The binder covers a largely helical surface of a DinB-like domain-containing protein from Pedobacter, lying along a helix near the C-terminus and reaching the loops and strand beside it. The binder is a 65-residue miniprotein with three helices. All structures are computed, and each outcome is a predicted change in binding rather than a measurement.

Target sequence: MKKIIEVIKASRNKLLSLVAELTTEELNYIPTGFSNNLAWQIGHLVVSQQILCYRLSGNPFIIEEGLIDLYKNGSKPERAFTEAEIDQMKGYLLSTIDQLEIDLSKGIFDNYTPYTISTYPGLKLENVQDAITFIVSHDGLHYGCSLGLKKLVKLNA

Starting binder: SDFFRDVEDEIRFLSDIDEDAAEFFRNLLREARDGGGDPARQRVALDLLRQFRPFFNDFFFNFRQ

Predicted structure:
Amino acid sequence: MKKIIEVIKASRNKLLSLVAELTTEELNYIPTGFSNNLAWQIGHLVVSQQILCYRLSGNPFIIEEGLIDLYKNGSKPERAFTEAEIDQMKGYLLSTIDQLEIDLSKGIFDNYTPYTISTYPGLKLENVQDAITFIVSHDGLHYGCSLGLKKLVKLNA
Amino acid sequence: SDFFRDVEDEIRFLSDIDEDAAEFFRNLLREARDGGGDPARQRVALDLLRQFRPFFNDFFFNFRQ
């Protein structure tokens, strides 16, 4: 488990580096023909980890509950996010993983609600360790989306 | 071509796992195919899909076990 946490942190640091030079306007830009932006991608990783690890184990979120609907699966930006909102979500990328590591040591995740990601080939999360393993793949997938979004943003400039 | 069909199949498989990501790559595939009056966007989209193909193959292999 320790190595998987290290991988998640490394991946999230890579995402932070990817977007470090981008302005608030660039982070909010939705390329023509697409549905979301880099600001949403950042928040989506934060919120997804909270849902998969905390909500599914019967624990309260460690972020503001109002953020969930802004970034959850199927959502999209309905307004520009402020610089302060984006900075908050950037901070949460790593701080939520630091807290996850602490909370794992407290054993608060034992009552996990099984969650089906995919019915074919069949992927079901049965405990928090399964969720953390999936987050590695989910973060990588959305890093790919973020890399593509950045290329399109820079092409528009 | 076989490339675009293969990518389309991979995206369809992805949509069962993560529809938000699949939507992004589906839109990227559309940009690569259509050329939409902007050859620079078409070229960027095509290059990105080529860059992501090795990732898709490794990702789906791990879930096809």

Substituted residues belong to the binder, and the residues they touch belong to the target. Each mutant is compared with the parent sequence, the best design so far, and replaces it only by coming out ahead.

The first mutant is Phe25Tyr + Asn27Gly + Leu48Val + Phe59His. In the starting binder, Phe25 rests on Cys145, Asn27 meets Phe34 and hydrogen-bonds to the Gly33 backbone, Leu48 covers Gly148 and Lys151, and Phe59 touches Ser137. The mutant outperforms in silico and becomes the parent sequence. Tyr25 hydrogen-bonds to the backbone of Leu141 and Cys145, and His59 to Ser137. Val48 keeps the leucine's partners, while Gly27 gives up its bond. Adding polar groups to rings already at the interface may explain the gain, though no substitution is isolated.

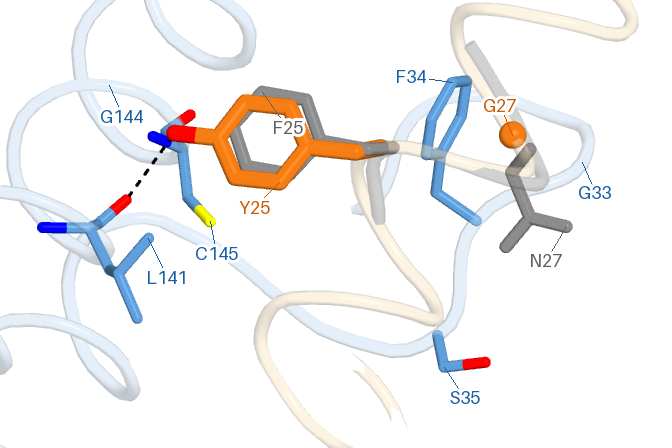
Phe25Tyr and Asn27Gly near target Gly33, Phe34, Leu141 and Cys145, with old side chains gray, new ones orange and target residues blue. Each close-up shows one of several predicted models, with close polar atoms joined by dashes; a bond that most other predictions lack is treated as absent in the text.

Val44Ile + Phe63Trp alters a valine lying against Lys151, Leu152 and Leu155, and a loop residue with no persistent partner. The prediction is essentially unchanged. Isoleucine keeps the same neighbors and Trp63 finds none, so the extra bulk appears to add little.

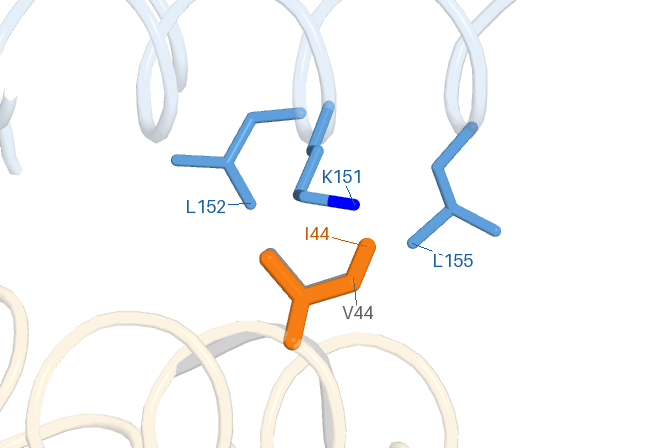
Val44Ile beside target Lys151, Leu152 and Leu155.

In Asp16Gln + Tyr25Trp + Arg30Asn + Glu31Arg, the original aspartate bonds to Ser118 and the backbone of Thr119 and Tyr120. Tyr25 bonds to the target helix, Arg30 to the Gly33 backbone, and Glu31 touches Phe34. The result is a large predicted loss. Trp25 only grazes the helix, Asn30 disengages, and Gln16 bonds only to Ser118, through its own backbone. Arg31 reaches the Thr32 backbone, but binder Arg41 loses its bond there. The depleted hydrogen bonding is a likely cause.

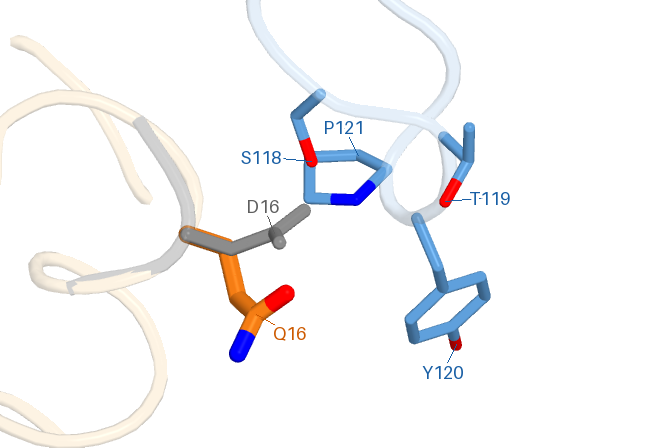
Asp16Gln beside target Ser118, Thr119, Tyr120 and Pro121.

Asp16Gly + Asp47Glu removes the side chain at Ser118 and lengthens an aspartate that has no stable contact. The mutant comes out level. Gly16 keeps a backbone bond to Ser118, and Glu47 forms a salt bridge with Lys151. Either the effects cancel or both are small.

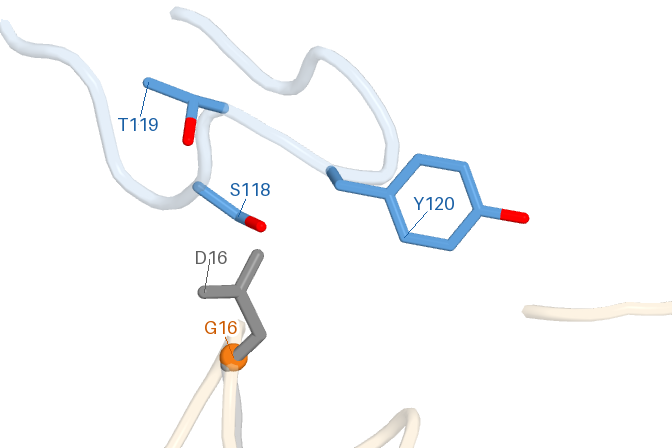
Asp16Gly beside target Ser118, Thr119 and Tyr120.

Tyr25Phe + Arg41Glu changes the tyrosine bonded to Leu141 and Cys145, and an arginine that bonds to the Thr32 backbone and lies over Leu152 and Leu155. The calculation strongly disfavors it. Phe25 still covers Gly144 and Cys145 but has no hydroxyl, and Glu41 retains only Leu155. Both lose their hold on the target backbone, so either could be responsible.

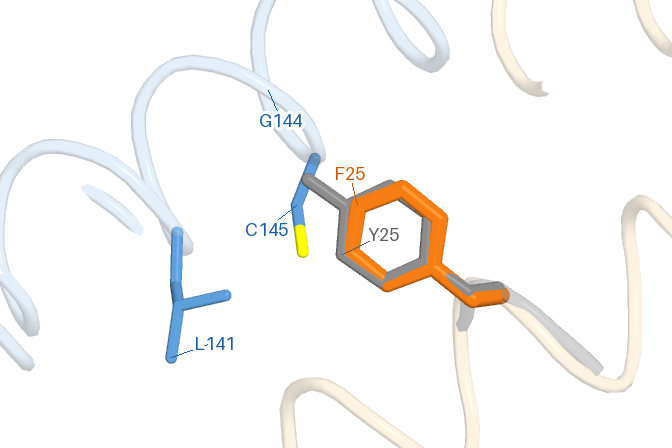
Tyr25Phe against target Leu141, Gly144 and Cys145.

Asp16Gln + Gly27Ser involves the aspartate at Ser118 and a glycine that just brushes Phe34. There is no clear predicted change. Ser27 bonds to the Gly33 backbone as binder Arg30 lets go of it, an apparently even exchange. Gln16 is tolerated here, suggesting that its earlier companions caused that large loss.

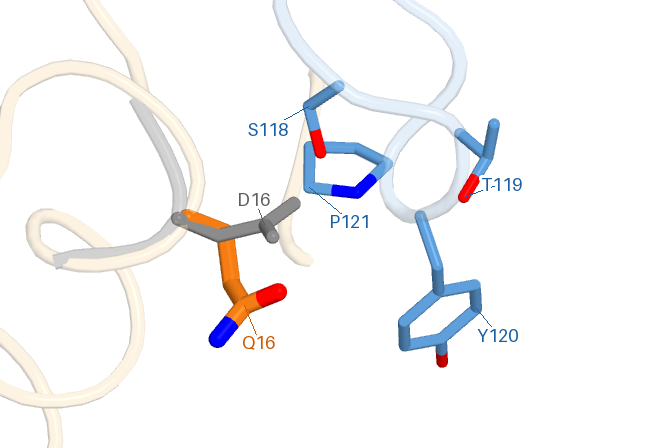
Asp16Gln near target Ser118, Thr119, Tyr120 and Pro121.

Phe24Val + Phe55Thr replaces two rings, the first among Phe34, Cys145, Gly148 and Leu149, the second over Ser137, Gly140 and Leu141. In silico, the mutant matches the parent sequence. Val24 keeps all its partners except Gly148, which binder Leu28 picks up, while Thr55 only skims Leu141. Neither ring seems essential, perhaps because neighbors adjust.

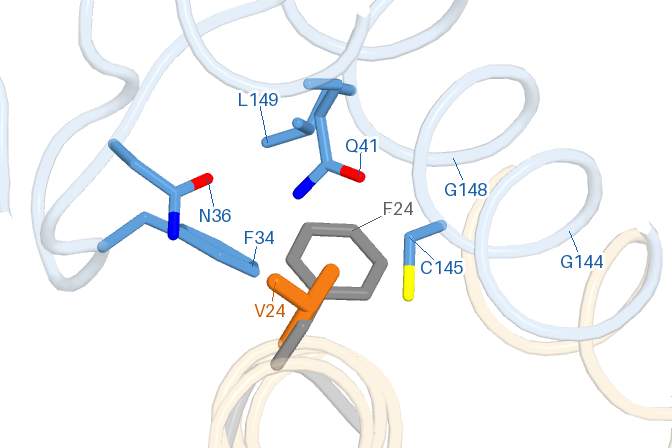
Phe24Val among target Phe34, Cys145, Gly148 and Leu149.

Phe13Ala + Gln42Arg trims a ring resting on Tyr120 and Pro121 and changes a glutamine that makes no lasting contact. The calculation shows no preference. Neither new residue engages the target, implying that the ring contributes little.

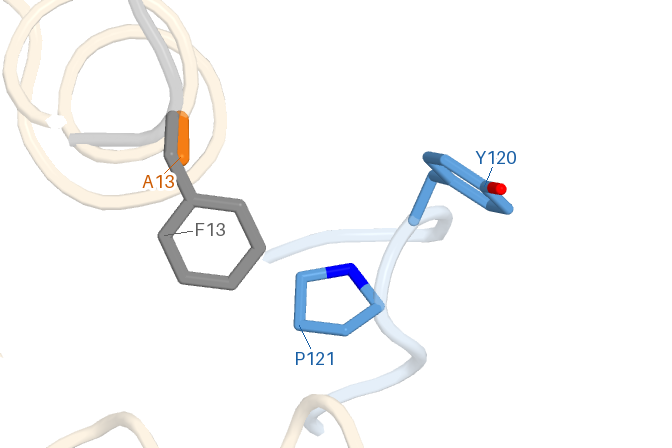
Phe13Ala beside target Tyr120 and Pro121.

The next mutant is Leu28Ala + Gln51Glu + Phe56Tyr + Phe60Leu. Leu28 touches Phe34, Gln51 grazes Leu147, and both phenylalanines meet Leu141, with Phe60 also on Ser137. It comes out behind in the prediction. Ala28 still reaches Phe34 and Glu51 pairs with Lys151, but Tyr56 and Leu60 disengage, and binder Tyr25 loses its bond to Leu141. Weaker coverage of Leu141 probably outweighs the salt bridge.

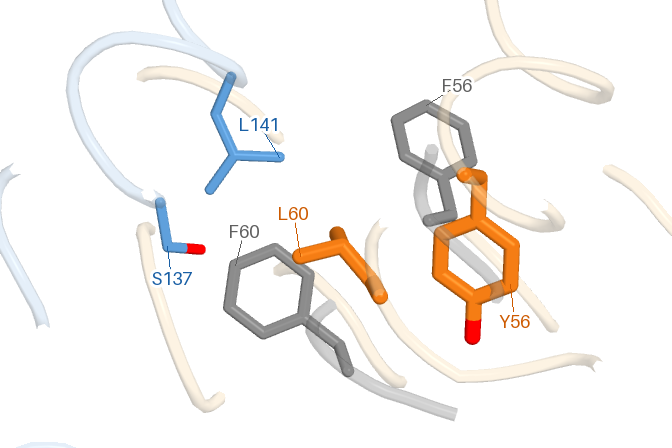
Phe60Leu and Phe56Tyr near target Ser137 and Leu141.

Asp16Met + Phe24Trp + Gln51Met + Phe60Asn alters the contacts with Ser118, the patch between Phe34 and Leu149, Leu147, and Ser137 with Leu141, respectively. It underperforms badly in silico. The binder cannot be placed reliably, so contacts offer no explanation, though crowding by Trp24 is conceivable.

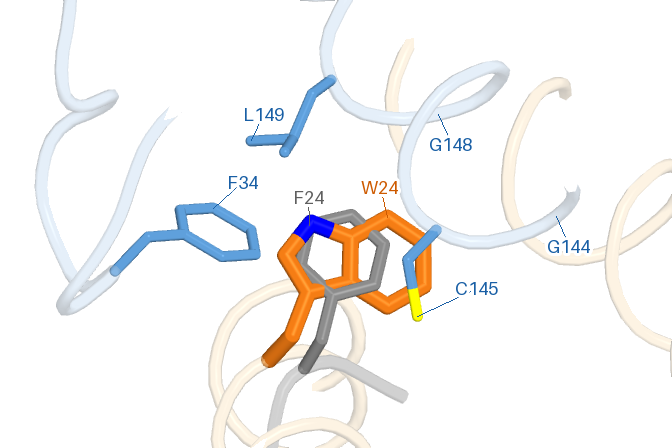
Phe24Trp with target Phe34, Cys145, Gly148 and Leu149.

Phe61Pro + Phe63Trp changes two residues in the binder's C-terminal loop, neither in steady contact with the target. The calculation favors this mutant, and it becomes the parent sequence. Pro61 has no partner and Trp63 only brushes Tyr120, while binder Asp47 gains a salt bridge with Lys151. These contacts explain little. Since Trp63 brought no gain alongside Val44Ile, proline may be helping by restricting the loop, but it is not tested alone.

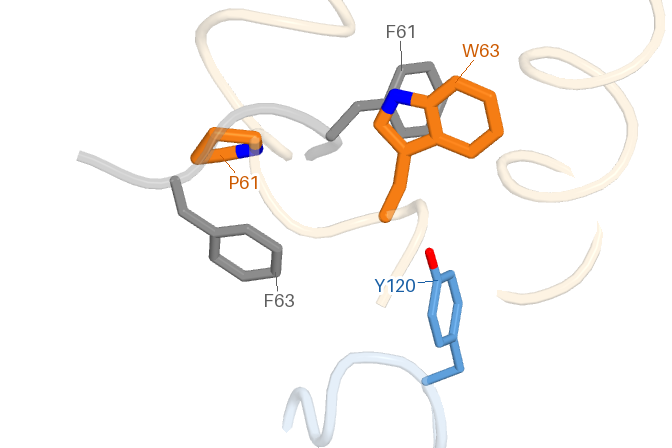
Phe63Trp and Phe61Pro near target Tyr120, with the old binder superimposed on the new pose.

In Asp16Thr + Glu23Leu + Arg41Gln + Phe52His, the first three original residues bond to Ser118, Ser35 and Thr32, respectively, and Phe52 lightly touches Leu141. The mutant falls far behind in the prediction. Thr16 and Gln41 keep those bonds, but Leu23 cannot. His52 bonds to the Gly144 backbone, while binder Tyr25 loses that neighbor and its own backbone bonds. The histidine may be displacing the tyrosine.

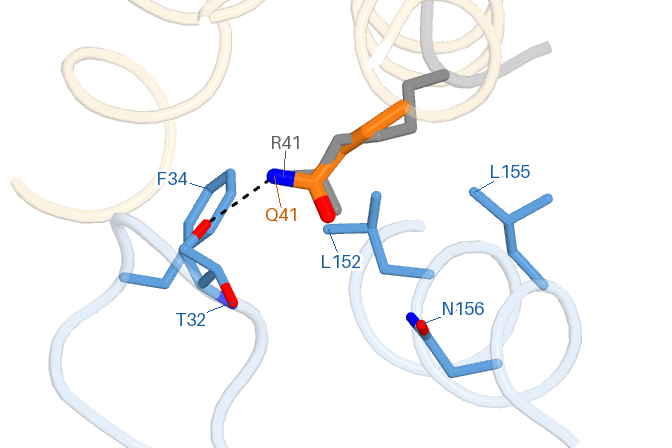
Arg41Gln near target Thr32, Phe34, Leu152 and Leu155.

Val48Glu + Phe60Met replaces the valine over Gly148 and Lys151 and the ring on Ser137 and Leu141. A large predicted loss follows. Glu48 forms a salt bridge with Lys151, but Met60 disengages and binder Tyr25 loses Gly144 and its Leu141 bond. A charge pressed against the helix may cost more than the bridge returns, and the missing ring may also matter.

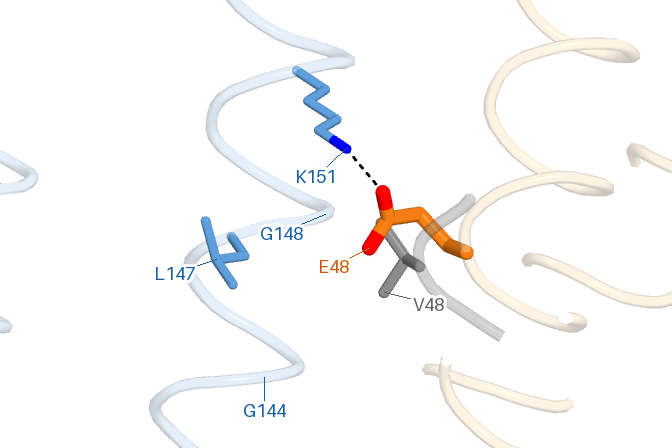
Val48Glu against target Leu147, Gly148 and Lys151.

Asp20Asn + Val48Ser + His59Phe + Trp63Asp changes an aspartate touching Trp40, Asn73 and the Gly74 backbone, the valine on Gly148, the histidine bonded to Ser137, and the tryptophan near Tyr120. It is heavily disfavored by the calculation. Asn20 drops Asn73, Ser48 hardly reaches the helix, Phe59 cannot bond to Ser137, and Asp63 has no partner. Several small losses plausibly accumulate.

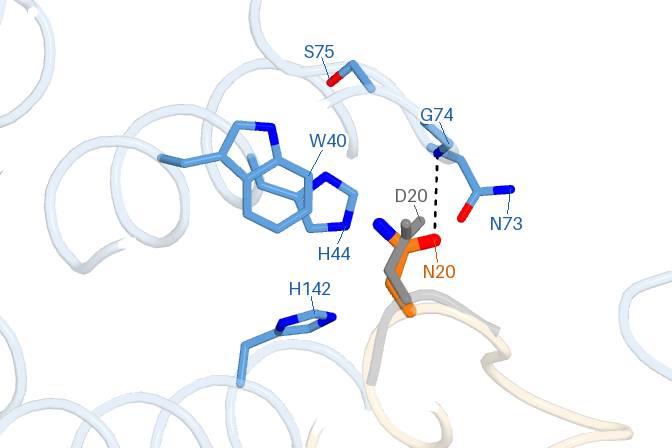
Asp20Asn among target Trp40, Asn73 and Gly74.

Phe3Leu + Val44Ile combines a position without stable contacts and the valine against Lys151, Leu152 and Leu155. Predicted binding holds steady. Leu3 stays free and Ile44 keeps the same partners, suggesting that either branched side chain suits this patch.

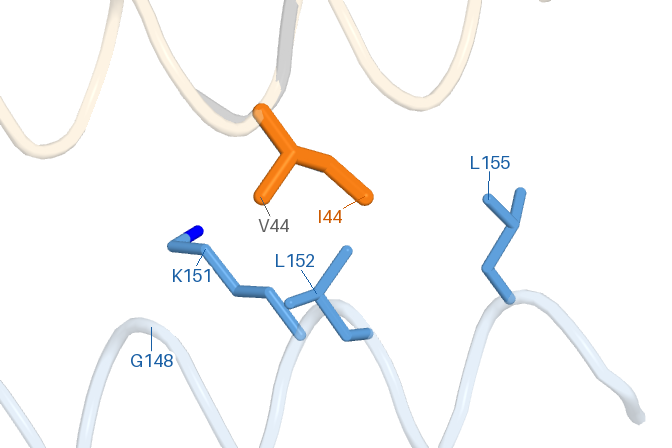
Val44Ile with target Gly148, Lys151, Leu152 and Leu155.

Tyr25Trp + Arg64Ile changes the tyrosine bonded to the helix backbone and an arginine that only grazes Tyr120. The mutant underperforms by a wide margin in silico. Trp25 touches Gly144 without hydrogen bonding, and Ile64 has no partner. Because Arg64 is peripheral, the tyrosine is the likelier cause, with the larger indole apparently unable to reproduce its bonds.

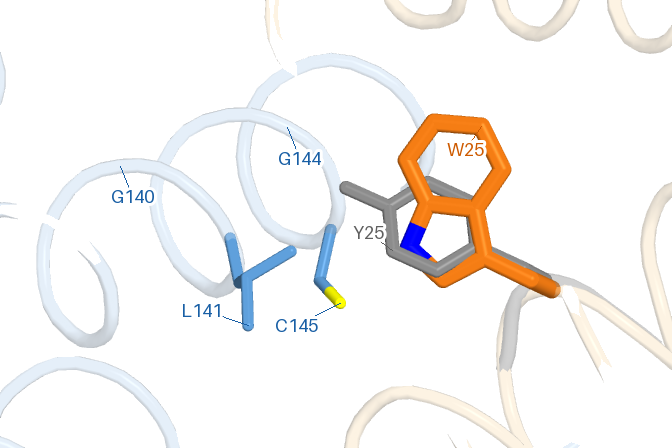
Tyr25Trp against target Leu141, Gly144 and Cys145.

Asp18Thr + Phe24Tyr + Tyr25Asp + Phe55Tyr alters an aspartate bonded to His138 and His142, along with three rings lining the helix from Ser137 to Leu149. The predicted loss is large. No dependable binding arrangement emerges, leaving the cause unresolved, although the loss is consistent with the other replacements of Tyr25.

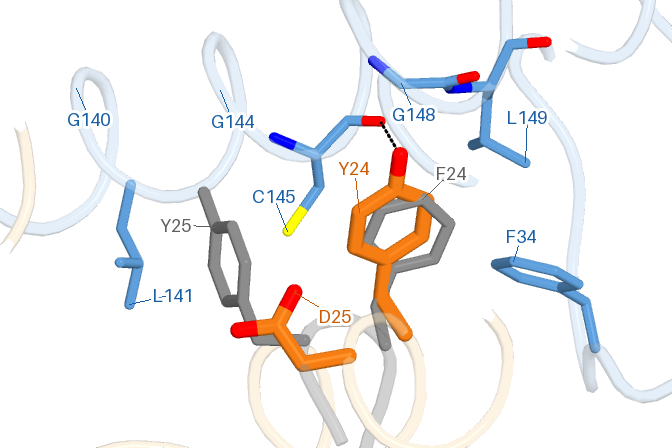
Phe24Tyr and Tyr25Asp with target Phe34, Leu141, Gly144, Cys145 and Leu149.

Arg41Glu + Val48Leu changes the arginine at Thr32 and Leu152 and the valine on Gly148 and Lys151. It comes out far behind in the prediction. Glu41 retains only a glancing contact with Leu155. Leu48 extends to Leu147, while binder Tyr25 loses its backbone bonds. The lost arginine or a shift caused by the larger leucine could account for this.

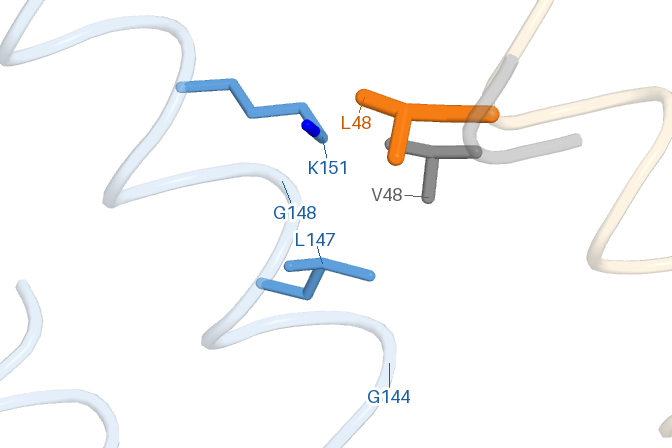
Val48Leu against target Gly144, Leu147, Gly148 and Lys151.

Ala21Met + Arg41Lys enlarges an alanine sitting just off Leu141, His142 and Cys145, and replaces the arginine bonded to Thr32. The calculation strongly disfavors the pair. Met21 presses on Leu141 and His142, while binder Leu14 loses Leu141 and binder Tyr25 loses Gly144. Lys41 covers Leu152 and Leu155 but misses Thr32. Methionine may wedge the helices apart, or positive charge alone may not replace arginine.

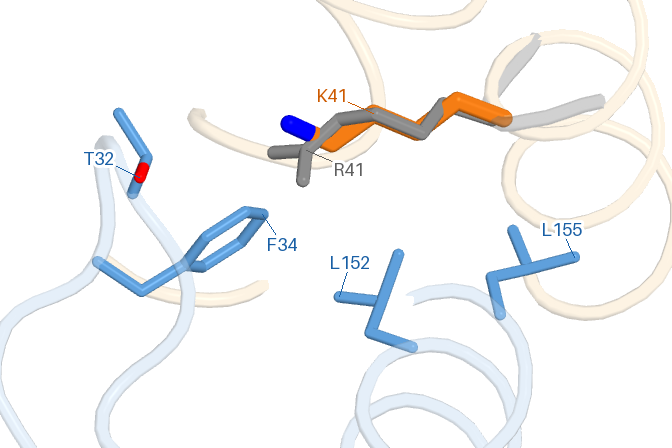
Arg41Lys near target Thr32, Phe34, Leu152 and Leu155.

The best design overall carries Phe25Tyr + Asn27Gly + Leu48Val + Phe59His + Phe61Pro + Phe63Trp. It outperforms the starting binder in silico, and its interface is predicted with confidence.

Final binder: SDFFRDVEDEIRFLSDIDEDAAEFYRGLLREARDGGGDPARQRVALDVLRQFRPFFNDHFPNWRQ

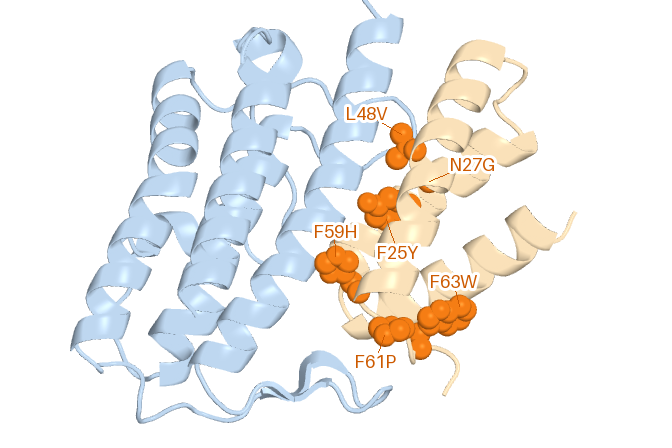
The final complex, with the target pale blue, the binder pale orange and side chains that differ from the start as orange spheres.

The predictions favor a binder that fits closely against the target helix and hydrogen-bonds to exposed backbone. The strongest case is for binder Tyr25, whose ring lies over Gly144 and Cys145 and whose hydroxyl can reach the main chain. Every mutant replacing it shows a large predicted loss, as does every mutant replacing binder Arg41, which reaches Thr32. The calculations also favor valine at binder position 48 over Gly148, phenylalanine at 60 on Leu141, histidine at 59 beside Ser137, and the Pro61 and Trp63 pair in the loop. Binder Asp18 and Asp20 supply polar contacts worth retaining, on thinner evidence. All these preferences come from combined substitutions.

Binder positions 13, 16, 24 and 55 accept smaller residues, and 44 takes valine or isoleucine. The predictions argue against bulk at 21, a larger or polar residue at 48, and changes that unseat Tyr25. Adding a glutamate to pair with target Lys151 brings no predicted gain in any mutant that tries it.